# Side-chain swaps in a minibinder against a bacterial adhesin domain

A lone methionine on a loop stands out in a site made largely of glycines and valines, with some polar and charged residues among them. The site belongs to an adhesin domain-containing protein from a Pseudomonadales bacterium.

Target sequence: MKPLAPTLFGISILACGINAMAAEDEAIRHYTYSLDGIEEVQIDGSIGTMEIHHSQSNELKVELELEGTRRMWVLGKHDVSDIELMDTVHGDRLSLSLKDHDTEHVKVHWRVELPSVERTRINMGVGAIEGEFGDTELTLDLGVGEGDITLVRSLAGRVESSAGVGSAQLRGASDQVNHRAMVSESVYGYGEGSRKMELSVGVGEMKVTLSDSKLNTAQSW

The starting design is a helical minibinder of 65 residues: SKEEELEKYVEKFIKYSELLIKAMEIAAKQGPDPKIEEILDKAAKYMIIFGEFIIDFYIDILENN

Computed backbone of the complex, before any changes:
Amino acid sequence: MKPLAPTLFGISILACGINAMAAEDEAIRHYTYSLDGIEEVQIDGSIGTMEIHHSQSNELKVELELEGTRRMWVLGKHDVSDIELMDTVHGDRLSLSLKDHDTEHVKVHWRVELPSVERTRINMGVGAIEGEFGDTELTLDLGVGEGDITLVRSLAGRVESSAGVGSAQLRGASDQVNHRAMVSESVYGYGEGSRKMELSVGVGEMKVTLSDSKLNTAQSW
Amino acid sequence: SKEEELEKYVEKFIKYSELLIKAMEIAAKQGPDPKIEEILDKAAKYMIIFGEFIIDFYIDILENN
């Protein structure tokens, strides 16, 4: 077996074959990535929903729920059997997207278990993002929609939440500065750590909460 | 100037209106989805408020000439 990267990223194809047998107009796909040599994870969504949870493992896990939608002039739902998560590695960045697929006729729900990584970038066109982020610097950009994000106060440094048109909230940070200019709003403040967190929405609402890391006792034991 | 500020507000309004229209077109193709519909309805209401602000800003410029 050659030690080339395509073989490592090709493992997802075998797992996707098994998942595609579940339904042709809907599917659940599972992907697992090693973050060895990766310092940045970028996830690009289109329209749908995204749930992100921080993970204690050293592997990035992604579950996609795909549901084909009805086309106006075609009987039945859109076939999702050929839709797969695209992954590319460029330098130290792992990028995940559905860019080469027709997502206009597919509802996509992302469920992500994100381990510690130096930098995370989340981009989403339209929808809702709910997330817990841990030990990472974060840039999160949502075009239209709502974000509801929880950060770990002991890890977060400067945190900024902003909305081009709409509202932005930040709770649980110190030294907060709010600025509202007619239809836009931004707020920044500080956690107790050093990770820079920038979260924005074009049109909509962005809510950011810093919580005590000791609230994680419910997940540990 | 106030005229320059008005131009900037109009540019932002156009930018975000185009984003919302594109989102609505994609959502229409995907069919009913209550969560997405709620998001887009809220976004449309925000843009209406923005448009009303721009109109008020323009009227204020005219009344203070």

Every structure here is computed, and every statement about binding is read from those models rather than from experiment. Each variant is compared with the parent, the best design up to that point. The first parent is the starting design, which the prediction cannot place reliably on the target.

## P34G

What happens when P34G puts a flexible glycine in place of a proline in the binder's second helix? Predicted affinity stays about level. The parent has no dependable pose, and the glycine finds no lasting contact with the target. The proline stays.

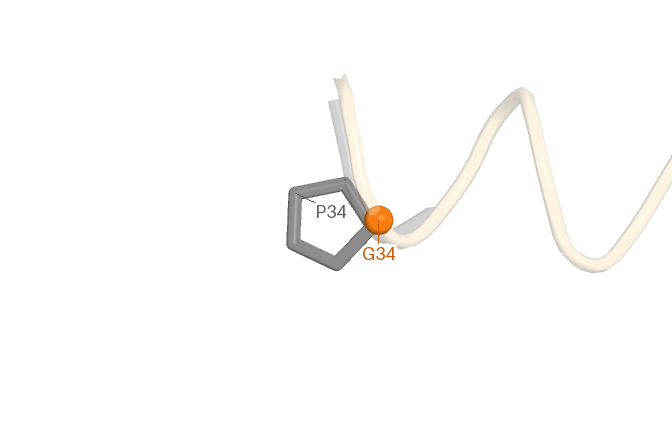
P34G, with the old side chain in gray and the new in orange; target residues, blue in close-ups, are too distant to appear here. Dashes in these pictures mark polar contacts in a single prediction; the text goes by what most predictions agree on, which may be fewer bonds.

## I39A

How does the design respond when I39A shortens a side chain in the second helix? The swap is computed to be unfavorable. Neither parent nor variant settles into a trustworthy pose, so contacts cannot explain the result, and the isoleucine is retained.

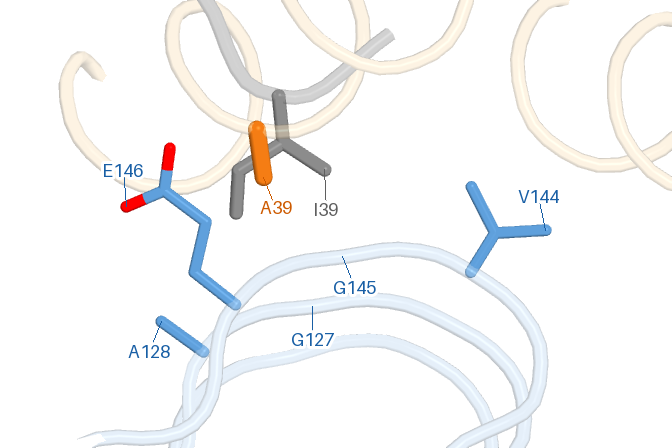
I39A beside target residues G127, A128, V144, G145 and E146.

## F53N

What if F53N trades an aromatic ring for a small polar amide farther along that helix? Predicted affinity rises sharply. The binder now takes a defined position, with its N53 resting against the target's loop methionine, M182. The ring may have been too bulky for this arrangement, although the parent offers no reliable pose to check that against. This variant becomes the parent.

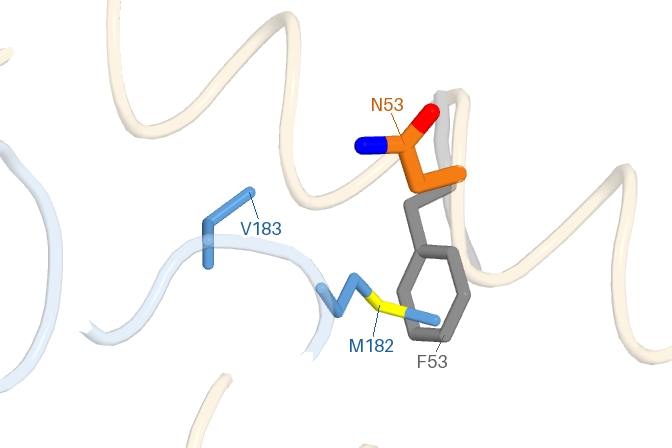
F53N with target residues M182 and V183.

## I39L and D60E

What comes of two conservative swaps in the second helix, I39L and D60E? The variant comes out far ahead in the prediction, and both are carried forward. Leucine keeps the isoleucine's contacts with target G127, G145 and E146, and exchanges V144 for A128. Neither acid at binder position 60 holds a contact.

Elsewhere, binder K29 gives up a salt bridge to target E104 for a backbone hydrogen bond with H105, and binder Q30 rearranges its contacts. Leucine's shape may suit these glycine-rich strands, but the two swaps cannot be credited separately.

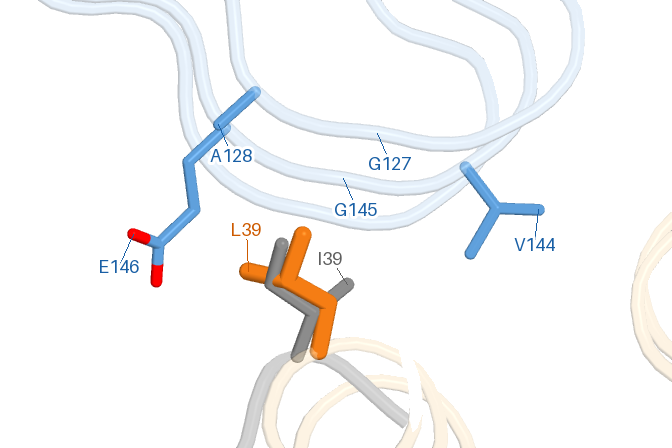
I39L against target G127, A128, V144, G145 and E146.

## L40E

How does a negative charge fare at the next position, with L40E? Predicted affinity falls steeply. The leucine only grazes target V126 and V144, yet with glutamate the binder loses its reliable placement. A charge is probably costly beside these valines, and the leucine may also support the binder's own fold. The swap is dropped.

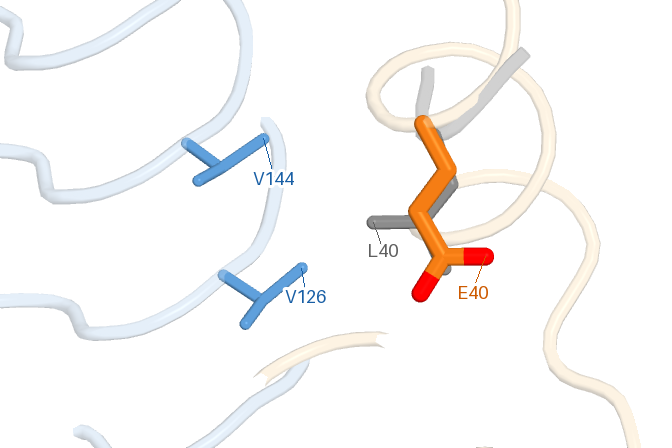
L40E overlaid on the parent's pose, near target V126 and V144.

## K42T

What follows when K42T puts a short, neutral side chain in the second helix? It is computed to be strongly unfavorable. The lysine forms a salt bridge with target E146, whereas threonine merely brushes target E205. Binder A23 and I36 also lose their packing against target V144 and I47, respectively. The charge pair plausibly helps hold the binder in register, and K42 stays.

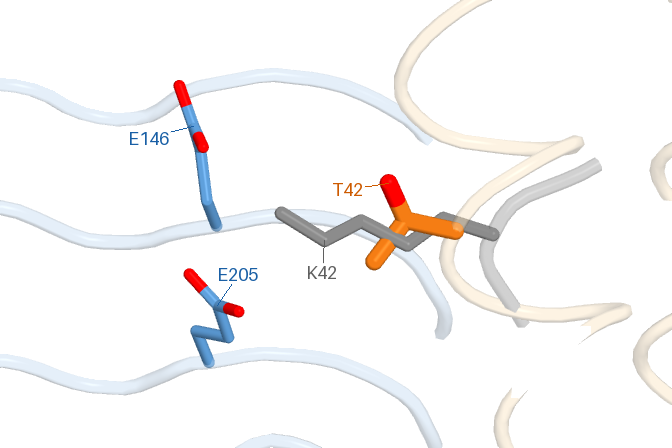
K42T with target glutamates E146 and E205.

## I26K and L62K

Where do two new lysines, I26K in the first helix and L62K in the second, leave the design? Predicted affinity rises, and both join the parent. Binder position 26 exchanges hydrophobic contact with target I47 for a salt bridge to target D100, while position 62 has no stable target contact before or after. The new charge pair is a plausible cause, though no variant isolates it.

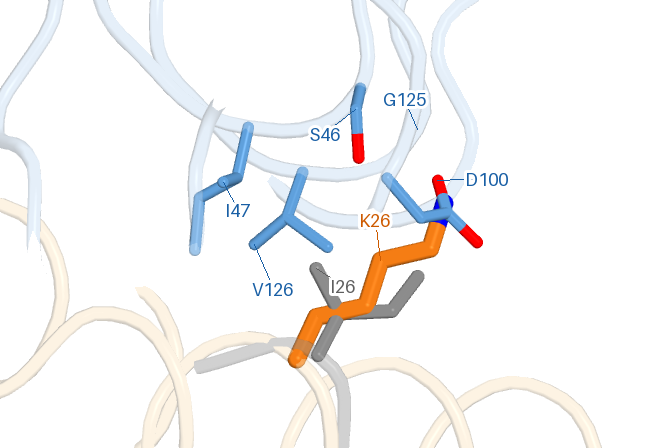
I26K among target residues S46, I47, D100 and V126.

## K29R

What does K29R, one positive residue for another at the end of the first helix, do? The prediction is essentially unchanged. Both residues lie against target E104 and make a backbone-to-backbone hydrogen bond with target H105. Such a bond needs no particular side chain, which may explain the tie. The parent keeps its lysine.

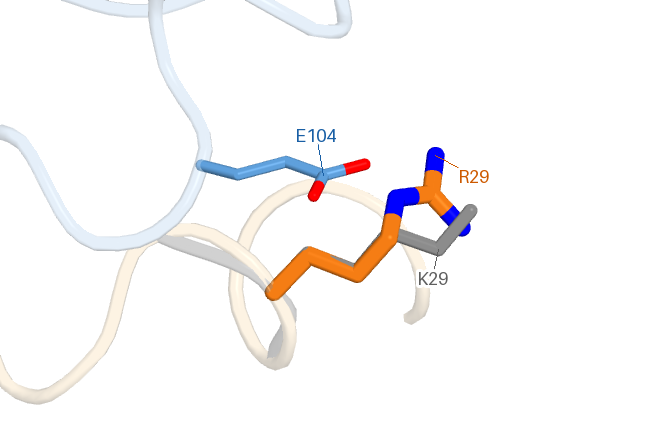
K29R next to target E104.

## Q30E and F50M

What about Q30E in the binder's loop together with F50M in its second helix? The variant comes out far behind in the prediction and has no dependable pose. In the parent, Q30 lies against target I47, V106 and K107 and hydrogen-bonds with T69, H105 and V106. Binder F50 covers target V165, M182 and V183.

Glutamate's charged side chain cannot donate a hydrogen bond as glutamine's does to the target backbone. That could matter, but so could the change at position 50. Neither swap is kept.

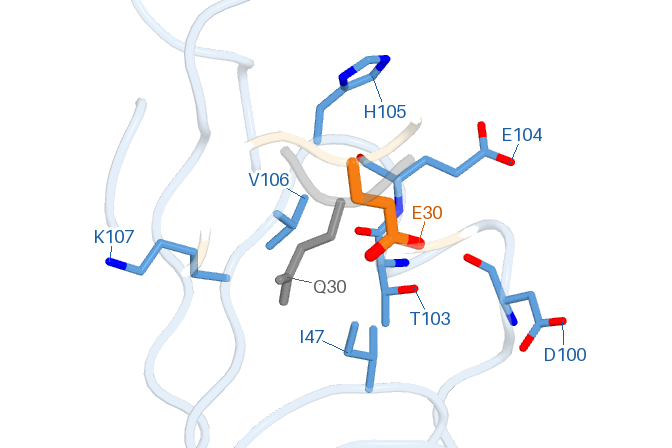
Q30E overlaid on the parent's pose, with target I47, D100 and T103 through K107.

## K26L and A43F

How do two hydrophobic swaps play out, K26L in the first helix and A43F in the second? Predicted affinity falls a long way. Leucine forfeits the salt bridge to target D100 and only skims S46 and I47. Where the alanine meets just target V203, phenylalanine also spreads over V144, G145, E146 and G204.

Meanwhile, binder L39 and Y46 lose some of their packing. The ring may prop its neighbors off the surface, though the lost charge pair is another candidate. The parent stands.

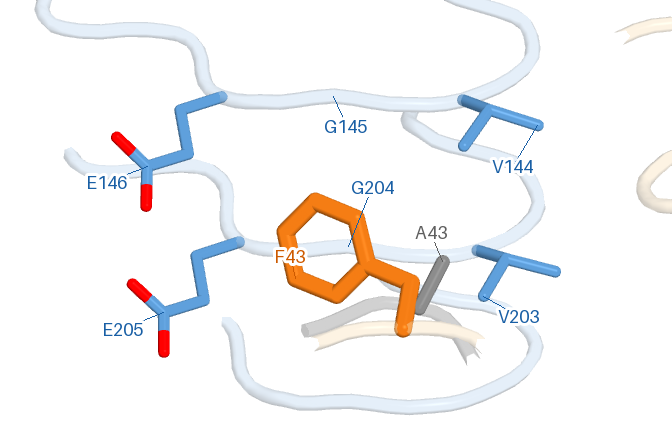
A43F with target V144 through E146 and V203 through E205.

## L39A and I49E

What is the effect of pairing L39A with I49E in the second helix? The pair is computed to be unfavorable and is set aside. Alanine hardly reaches target G127, G145 and E146, where leucine sits snugly, and it loses A128. Glutamate at binder position 49 rests on target V183, which the isoleucine only brushes. Since I39A also fell behind, lost bulk at position 39 is a reasonable suspect, but the added charge may contribute.

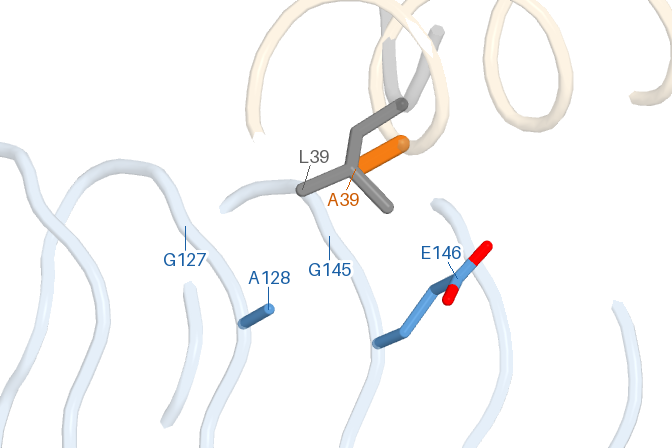
L39A facing target G127, A128, G145 and E146.

## M47I

What does a branched side chain do in the middle of the second helix, with M47I? Predicted affinity holds about steady. Isoleucine meets target V165 and V203 just as methionine does, suggesting that either hydrophobic shape serves here. Binder K26 picks up packing against target S46 and I47 without evident benefit, and M47 remains.

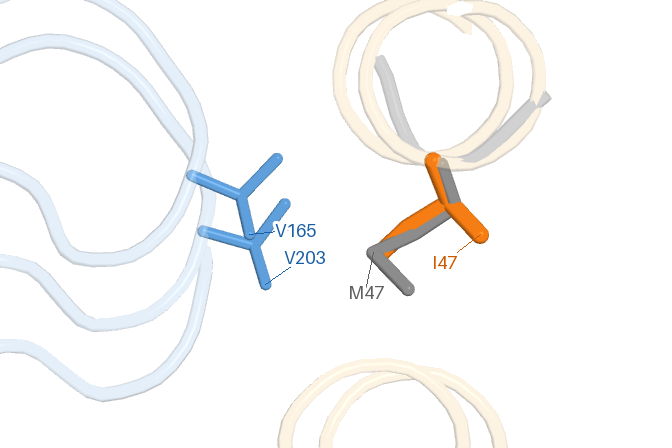
M47I with target valines V165 and V203.

## L19K and Q30I

Suppose L19K adds a charge to the first helix while Q30I makes the loop more hydrophobic: what then? The variant comes out roughly even in the prediction and is not adopted. Lysine preserves the leucine's contacts with target G143 and V144, presumably through its hydrocarbon stem, but loses G202.

Isoleucine retains packing against target I47 and the bond from its own backbone to T69, while losing the glutamine's other contacts. New bonds from binder K26 to target S46 and from binder K29 to target E104 may compensate.

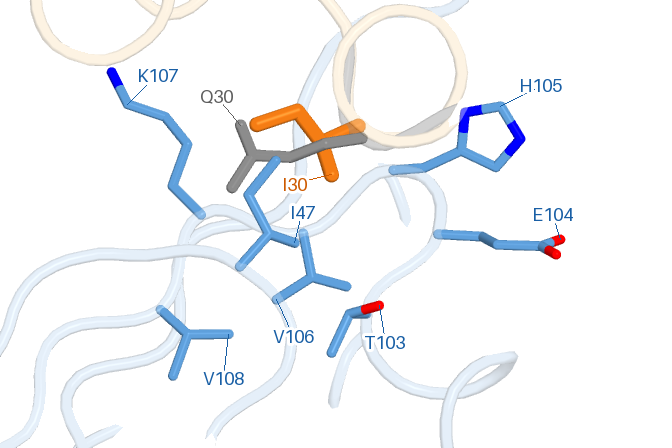
Q30I with target I47 and T103 through V108.

## F50V

How does the second helix take F50V, which replaces a ring with a small branched group? Predicted affinity hardly moves. Valine keeps contact with target V183 but lets go of V165 and M182. Binder Y9 and K12 now also lean on target V183, perhaps making up the difference. The parent keeps F50.

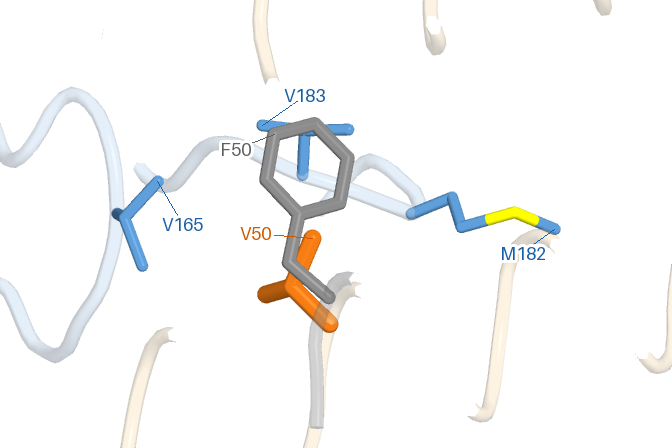
F50V near target V165, M182 and V183.

## I36F and N53M

What results from larger side chains at two distant points of the second helix, I36F and N53M? The combination is computed to be highly unfavorable. Phenylalanine still meets target I47, and methionine adds target V183 to the asparagine's contact with M182.

However, binder Y16 comes away from target G164 and V165, and binder L19 from target G202. Extra bulk at either position may shift the first helix, which would fit the earlier preference for a small residue at 53. Both swaps are discarded.

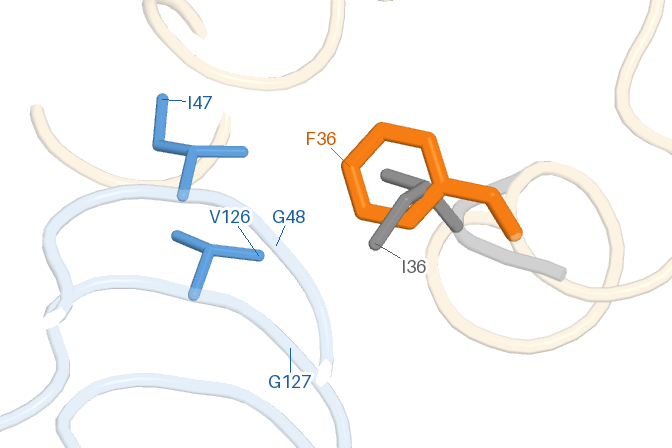
I36F beside target I47, G48, V126 and G127.

## K35L

What happens when K35L removes a charge near the start of the second helix? The variant comes out ahead in the prediction and becomes the parent. Lysine lightly touches target T49, A128 and E146, and leucine grazes only T49, so local contacts do little to explain the gain. The effect may be indirect: binder K26 gains a hydrogen bond to target S46 and packing against I47, although binder Q30 loses a bond to the backbone of target V106.

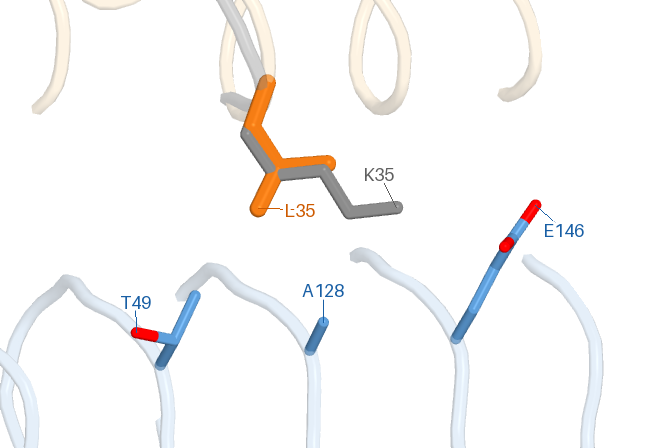
K35L with target T49, A128 and E146.

## What this target wants from a binder

The best design carries I26K, K35L, I39L, F53N, D60E and L62K. Its modelled interface is confident, and it comes out far ahead of the start in the prediction.

Final sequence: SKEEELEKYVEKFIKYSELLIKAMEKAAKQGPDPLIEELLDKAAKYMIIFGENIIDFYIEIKENN

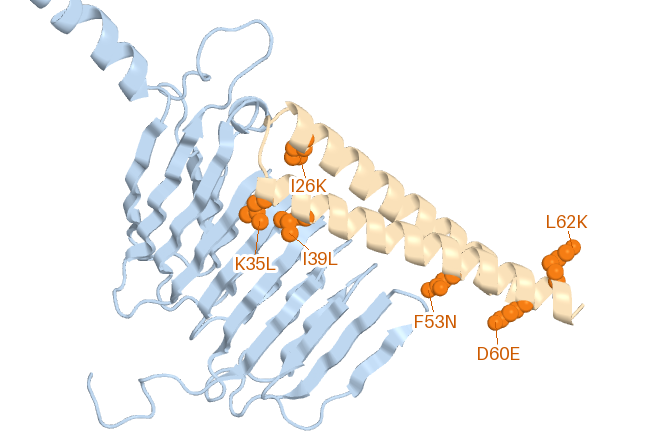
The final complex, with the target in pale blue, the binder in pale orange and side chains that differ from the start as orange spheres.

The predictions favor two helices lying close against the target's glycines and valines. Binder Y16, L19, A23, I36, L39, A43, Y46 and M47 supply that largely hydrophobic surface. Position 39 appears to need more than an alanine, while position 47 accepts methionine or isoleucine. Around target M182 gather binder Y9, F50, N53, I54 and F57. Here asparagine is strongly favored over phenylalanine at 53, and valine does about as well as the ring at 50.

Among polar contacts, the predictions favor a lysine at binder position 42 to pair with target E146. Binder K26 sits by target S46 and I47, and binder positions 29 and 30 bond to target H105 through their backbones, with some freedom in side chain.

The clearest things to avoid in the models are glutamate at binder position 40, threonine at 42 and phenylalanine at 53. Rings at 36 or 43 and glutamate at 30 also warrant caution, although each appears only alongside another swap.